The target is a PTS EIIA type-2 domain-containing protein from Novibacillus thermophilus, of a family that relays phosphate in bacterial sugar uptake. The site combines a helical face with neighboring loops, and the binder, a 92-residue minibinder, meets it mainly through its third and fourth helices.

Target sequence: MLEDVLAPELIKLDVEVENWQEAVRQAGQLLIDHNHVEPRYVDAMVRMVEENGPYIVIDQGVAMPHARPEDGVKSLGLSLLRLSNPVNFGHDKNDPVKLVICLSSVDAEMHLNALRQLASILSDNENKQILLTGGKEAILEKVQEVSQI

Starting binder: MKELLKKLEDKFFEVKEEDVEELVKSIVKELREEYSDEEIIDIFDEALWNIFDKIIKEGNYDFDKFKDEFDYYADLAEKIFDELKKVLKENQ

The two are predicted to dock like this:
């Protein structure tokens, strides 16, 4: 349970991408590789942004791509992709995005809990800066600290 | 089903924390006339998921500015889920 959220394989730093679609697909691939989602979940995440706009850019420089449980979620998953070259999702105020945090939730309750953990981190500027600028070990420690709740 | 979900979404969005227990009990009692407990869980889940998506989509915002409002609705939704589990467990 803790290792499913906190695994080092779910963190990828200083990644270069050409566009937001590539960023979402790379972050989603981490969830596929760790058996949290089926490949079609990643397609669903991209489609959700294309069809509904970039509403998942939830904070300045931070996107939280997600789709629905029926789009191939196997288990609660969280991946973190930090970009060396920030990209635009098309959000009026929160672009460009440097941090892509993909979320897979099996139901609304898990989704709520994941949102609470993310909100706790993002609302604290020092913790947010750890995600934006810290090394993998520091990021992993912070996420593990929050996920124990 | 669409009319039911919309009605539940409106009720959940408007309910005060102190009224959650009574609301959930009333909804479950009504839904048990037509739906299984598993179906009721799915109905609640879909309604609450739609509320979260609505809040995120309409936010267009800085998380710091909306933290208190987001925490309020997250606490409310958690209470709704907890009460649902309690009501269903008591009769199962």
């Amino acid at each position: 349970m803790l290792e499913d959220v906190l695994a080092p394989e779910l963190i990828k730093l200083d990644v270069e991408v050409e566009n937001w679609q590539e960023a979402v697909r790379q972050a989603g691939q981490l969830l596929i590789d760790h058996n949290h989602v089926e490949p079609r979940y990643v397609d669903a995440m991209v489609r959700m942004v294309e069809e509904n706009g970039p509403y998942i850019v939830i904070d300045q420089g931070v996107a939280m791509p997600h789709a629905r449980p029926e789009d191939g979620v196997k288990s609660l998953g969280l991946s973190l992709l930090r970009l060396s070259n920030p990209v635009n999702f098309g959000h009026d105020k929160n672009d460009p995005v440097k941090l892509v945090i993909c979320l897979s939730s099996v139901d609304a309750e898990m989704h709520l809990n994941a949102l609470r953990q993310l909100a706790s981190i993002l609302s604290d500027n020092e913790n947010k800066q750890i995600l934006l600028t810290g090394g993998k070990e520091a990021i992993l420690e912070k996420v593990q600290e929050v996920s124990q709740i | 089903m669409k009319e039911l979900l919309k009605k539940l979404e409106d009720k959940f969005f408007e309910v005060k924390e102190e009224d959650v227990e009574e609301l959930v009990k009333s909804i479950v009692k009504e839904l048990r006339e037509e739906y299984s407990d598993e179906e009721i869980i799915d109905i609640f889940d879909e309604a609450l998921w739609n509320i979260f998506d609505k809040i995120i989509k309409e936010g267009n915002y800085d998380f710091d500015k909306f933290k208190d409002e987001f925490d309020y609705y997250a606490d409310l939704a958690e209470k709704i889920f907890d009460e649902l589990k309690k009501v269903l467990k008591e009769n199962q």

All structures and changes in binding described here are computed by a model, and none is measured. Each variant is built on and compared with the template, the best design so far, beginning with the starting binder. Mutations always refer to the binder.

The first variant, p.Asp53Asn in helix 3, is predicted to impair binding severely. Both side chains only graze the target's His66, so direct contacts do not explain the result. The lost negative charge may matter with the target's Arg68 nearby, and the template keeps its aspartate.

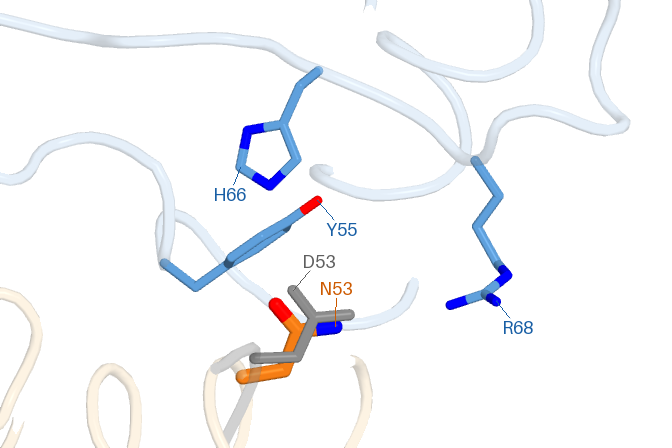
Position 53 with p.Asp53Asn near target Tyr55, His66 and Arg68, with the old side chain gray, the new one orange and target residues blue. These views use one predicted model apiece and draw its polar contacts as dashes; only those that persist from model to model count as bonds in the text.

With p.Asn60Ser, in the same helix, predicted binding is essentially unchanged. Serine preserves asparagine's hydrogen bond to the target's His91 and adds a backbone hydrogen bond to target Asn94. Either small polar residue seems to suit this loop, and Asn60 stays.

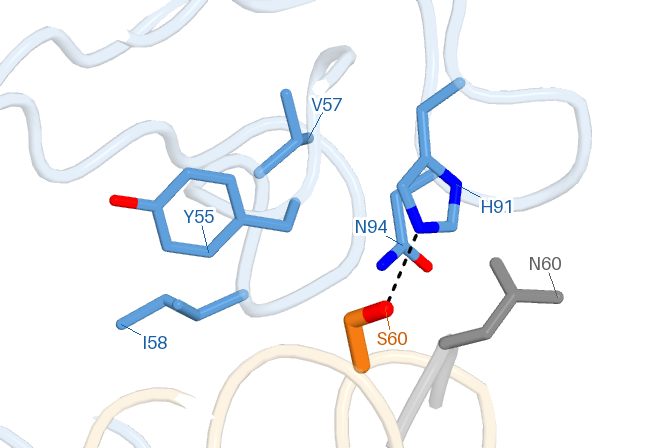
The p.Asn60Ser site with target Tyr55, Val57, Ile58, His91 and Asn94.

Combining p.Asn60Ser with p.Lys67Ala and p.Lys85Arg in helix 4 is also computed to be neutral. Ser60 again bonds to the target's His91, Ala67 gives up lysine's contact with target Ser123, and Arg85 maintains the salt bridge to target Glu109. Small effects could be canceling, and none of these mutations is kept.

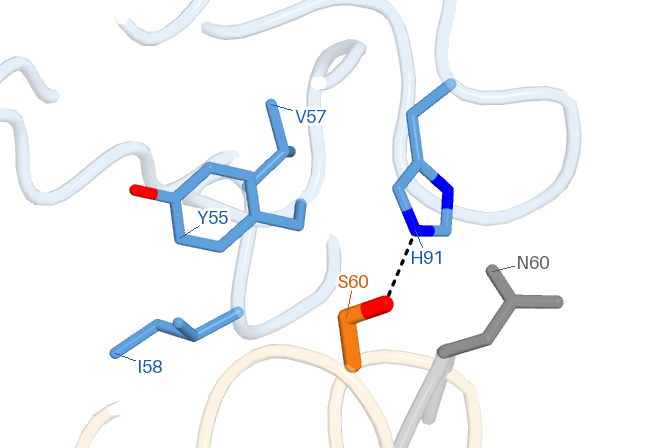
The p.Asn60Ser mutation beside target Tyr55, Val57, Ile58 and His91.

In helix 4, p.Phe70Ile gives a predicted gain. Phenylalanine lies against the target's Leu115 and Ala119, whereas isoleucine meets Leu115 and Arg116. Elsewhere, binder Phe52 reaches target His66 and His111, and binder Asp53 pairs with target Arg68. The smaller, branched side chain may let the helices settle more closely. This variant becomes the template.

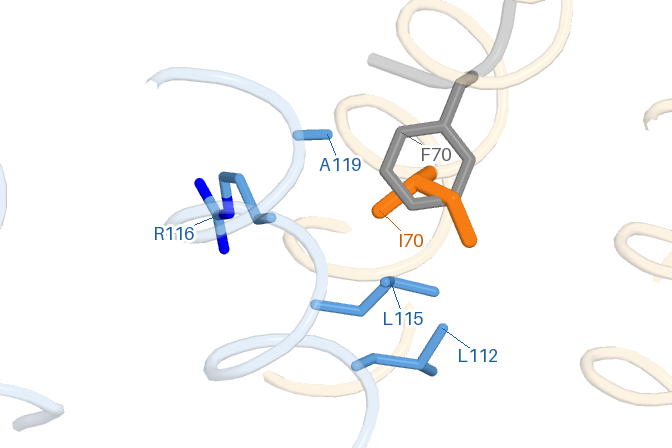
The p.Phe70Ile site with target Leu112, Leu115, Arg116 and Ala119.

Introducing p.Ile56Phe in helix 3 leaves predicted binding about level. The ring retains isoleucine's contacts with the target's Tyr55, Ile56 and Ile58 and extends to His66 and Leu115. However, binder Asn60 and Tyr61 lose some of their hold on the target's His91 loop, perhaps offsetting the extra contact. The template is unchanged.

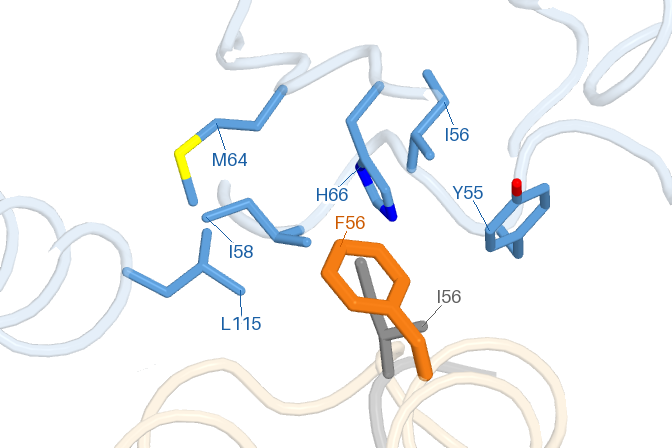
The p.Ile56Phe mutation among target Tyr55, Ile56, Ile58, Met64, His66 and Leu115.

The mutation p.Phe63Leu, early in helix 4, is computed to be unfavorable. Leucine still touches the target's Asp59, Leu122 and Ser123 but no longer reaches Ala119. It probably underfills a space that the ring occupies well, so Phe63 remains.

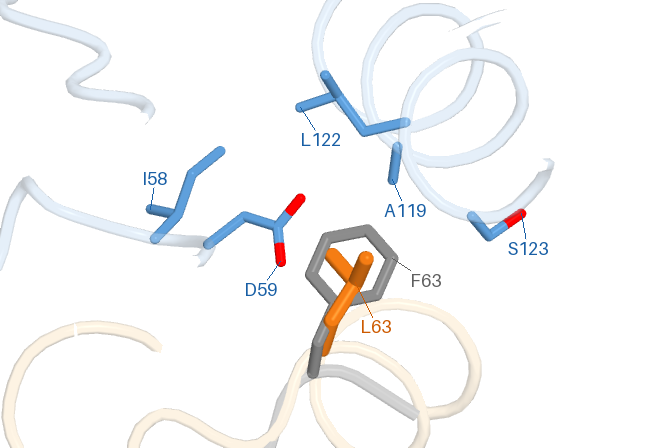
The p.Phe63Leu site with target Ile58, Asp59, Ala119, Leu122 and Ser123.

In the loop joining helices 3 and 4, p.Tyr61Lys is predicted to improve binding. Tyrosine rests against the target's His91, Asp92 and Lys93, with hydrogen bonds to the latter two, while lysine only brushes them. The contacts therefore do not account for the gain, though a positive charge near target Asp92 could help. Lys61 joins Ile70 in the template.

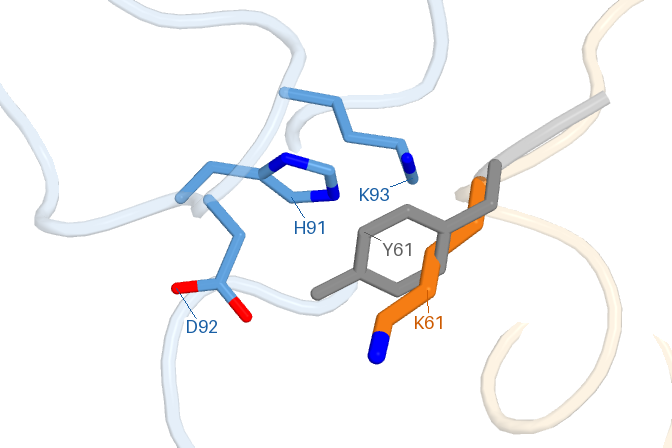
The p.Tyr61Lys mutation beside target His91, Asp92 and Lys93.

A large predicted loss follows p.Trp49Gln in helix 3. Tryptophan spans the target's Arg68, Pro69, Asp107, Ala108 and His111, and glutamine loses Asp107 and His111. A narrow polar side chain is probably a poor substitute for the broad indole ring, and the variant is dropped.

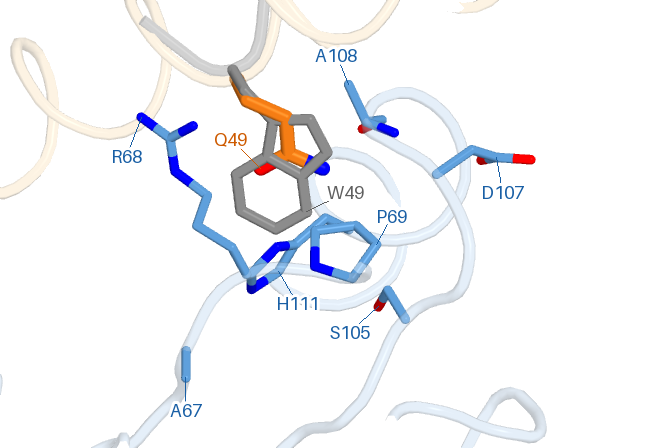
The p.Trp49Gln site with target Ala67, Arg68, Pro69, Ser105, Asp107, Ala108 and His111.

Predicted binding is also much weaker with p.Trp49Asn, p.Lys57Tyr and p.Asp71Leu together. Asn49 touches the target's Ala108 and hydrogen-bonds to His111, but leaves Arg68, Pro69 and Asp107. Tyr57 keeps target Tyr55 while losing target Asn52, and Leu71 lies against target Arg116 as aspartate does. Given the previous variant, removing tryptophan is the likeliest cause, although this combination cannot isolate it. All three are discarded.

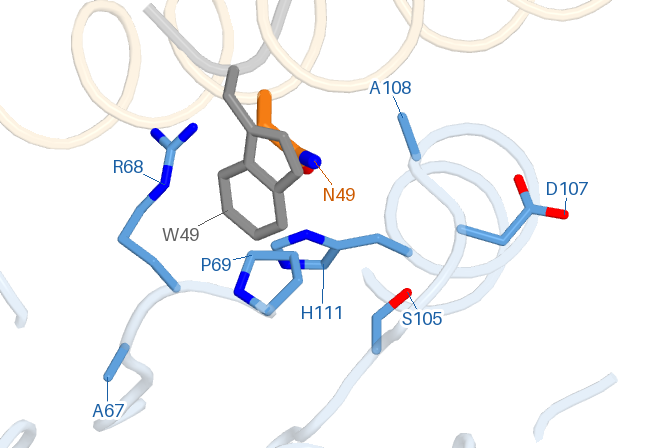
The p.Trp49Asn mutation near target Ala67, Arg68, Pro69, Ser105, Asp107, Ala108 and His111.

Reversing a charge in helix 4 with p.Lys67Glu is predicted to impair binding. Glutamate keeps lysine's contact with the target's Ala119 and forms a hydrogen bond to Ser123, so the contacts offer no clear explanation. Since alanine is tolerated here in an earlier combination, the acid may be the problem more than the missing lysine. Lys67 is retained.

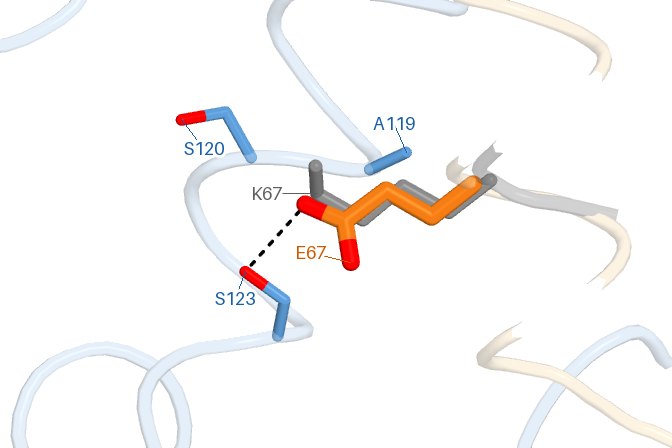
The p.Lys67Glu site with target Ala119, Ser120 and Ser123.

For p.Glu46Leu in helix 3, the result is a predicted loss. Both residues make only marginal contact with the target's Arg68. Glu46 does form a salt bridge with that arginine in several other variants, so leucine may remove a useful, intermittent attraction. The glutamate stays.

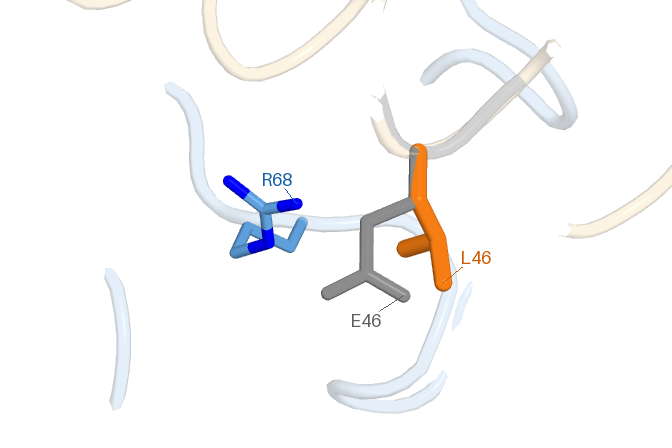
The p.Glu46Leu mutation next to target Arg68.

Nearby, p.Leu48Phe is computed to be favorable. Leucine just skims the target's Ala108, and phenylalanine skims both Ala108 and Leu112. Meanwhile, binder Glu46 pairs with target Arg68 and binder Ala77 meets target Glu109. With so little direct contact, the ring may act by adjusting how the binder's helices sit together. Phe48 enters the template.

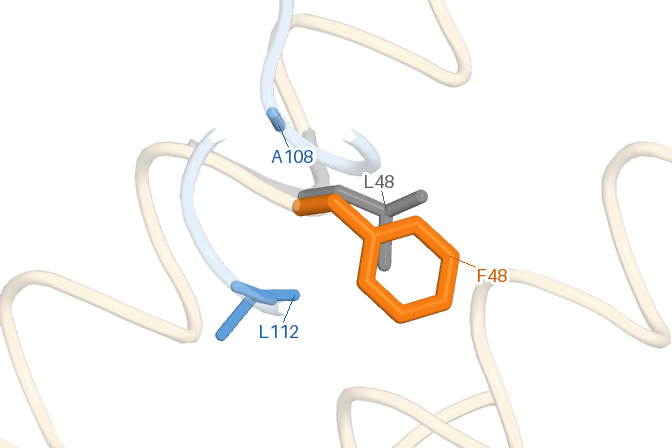
The p.Leu48Phe site with target Ala108 and Leu112.

Predicted binding hardly moves with p.Asp71Asn in helix 4. Both side chains lie against the target's Arg116 without a salt bridge, which suggests that this charge contributes little. The template keeps Asp71.

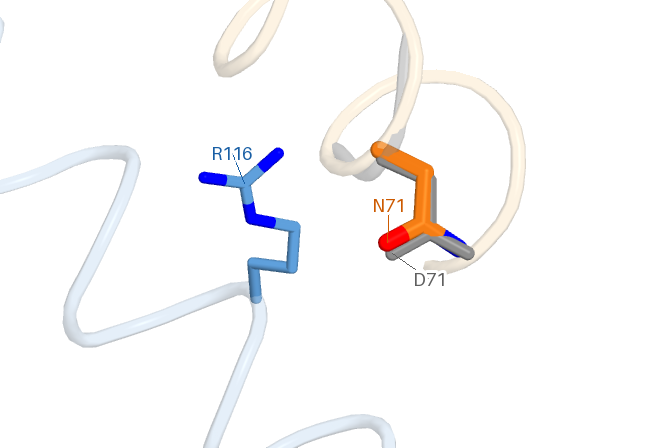
The p.Asp71Asn mutation beside target Arg116.

Together, p.Lys25Arg, p.Phe52Ile and p.Ile56Phe make predicted binding stronger. Position 25, in helix 2, has no consistent target contact with either residue. In helix 3, Ile52 keeps the target's His111 and Leu112, adds Ala108, and gives up His66 and Leu115, the very residues that Phe56 now reaches. Binder Lys61 also forms a salt bridge with target Asp92. Because p.Ile56Phe alone is neutral on an earlier template, shrinking one side chain may make room for enlarging its neighbor, but no single mutation can be credited. All three are carried forward.

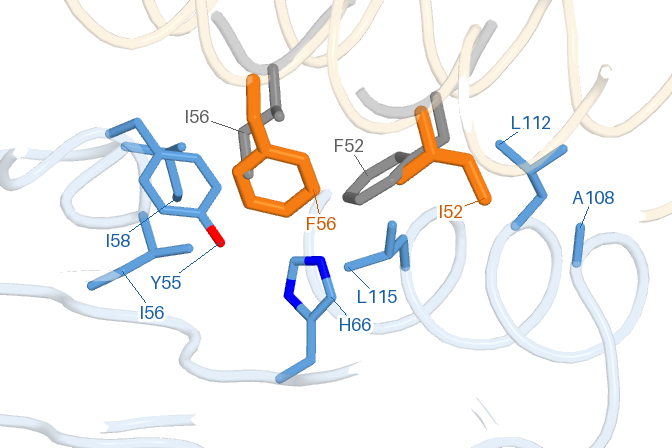
The p.Ile56Phe and p.Phe52Ile mutations with target Tyr55, Ile56, Ile58, His66, Ala108, Leu112 and Leu115.

Enlarging position 70 with p.Ile70Trp is computed to be unfavorable. Tryptophan keeps the target's Leu115 but trades Arg116 for Leu112. Binder Tyr73 loses target Leu112, and binder Lys61 loses its salt bridge. As with the original phenylalanine, an aromatic ring may be too bulky here, so Ile70 stays.

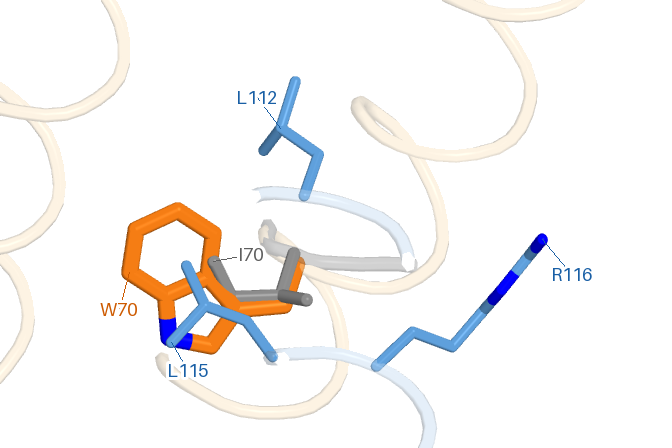
The p.Ile70Trp site with target Leu112, Leu115 and Arg116.

The best design overall carries p.Lys25Arg, p.Leu48Phe, p.Phe52Ile, p.Ile56Phe, p.Tyr61Lys and p.Phe70Ile. Its predicted binding is much stronger than that of the starting binder, and its interface is modeled with confidence.

Final binder: MKELLKKLEDKFFEVKEEDVEELVRSIVKELREEYSDEEIIDIFDEAFWNIIDKIFKEGNKDFDKFKDEIDYYADLAEKIFDELKKVLKENQ

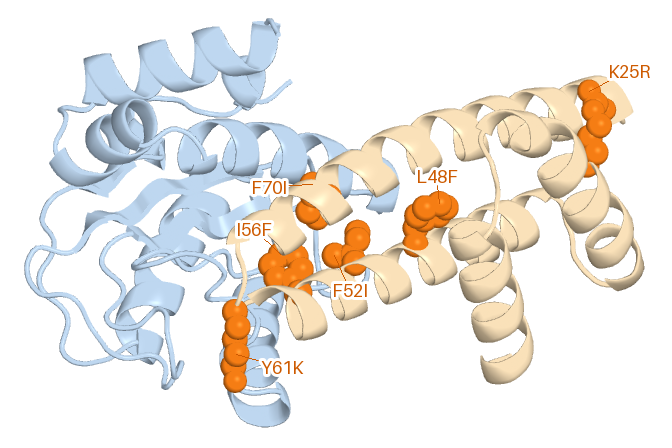
The whole final complex, with the target pale blue, the binder pale orange and side chains that differ from the start as orange spheres.

Against this target, the predictions favor a hydrophobic center with side chains sized to each position. Binder position 49 calls for tryptophan across the target's Arg68, Pro69 and His111, and position 63 for phenylalanine against target Ala119 and Leu122. Position 70 does best with compact isoleucine beside target Leu115 and Arg116. Ile52 and Phe56, supported only as part of a combination, cover the surface from target Tyr55 to Leu112, with Phe48 favored at the edge.

Around this center, the predictions favor complementary charge: acids at binder positions 46 and 53 near the target's Arg68, and lysine at 61 near target Asp92. Position 60 accepts asparagine or serine to hydrogen-bond with target His91, and position 71 accepts aspartate or asparagine. The changes to avoid are smaller polar residues at 49 and asparagine at 53, which bring the largest predicted losses, followed by leucine at 46 or 63, glutamate at 67 and aromatic bulk at 70.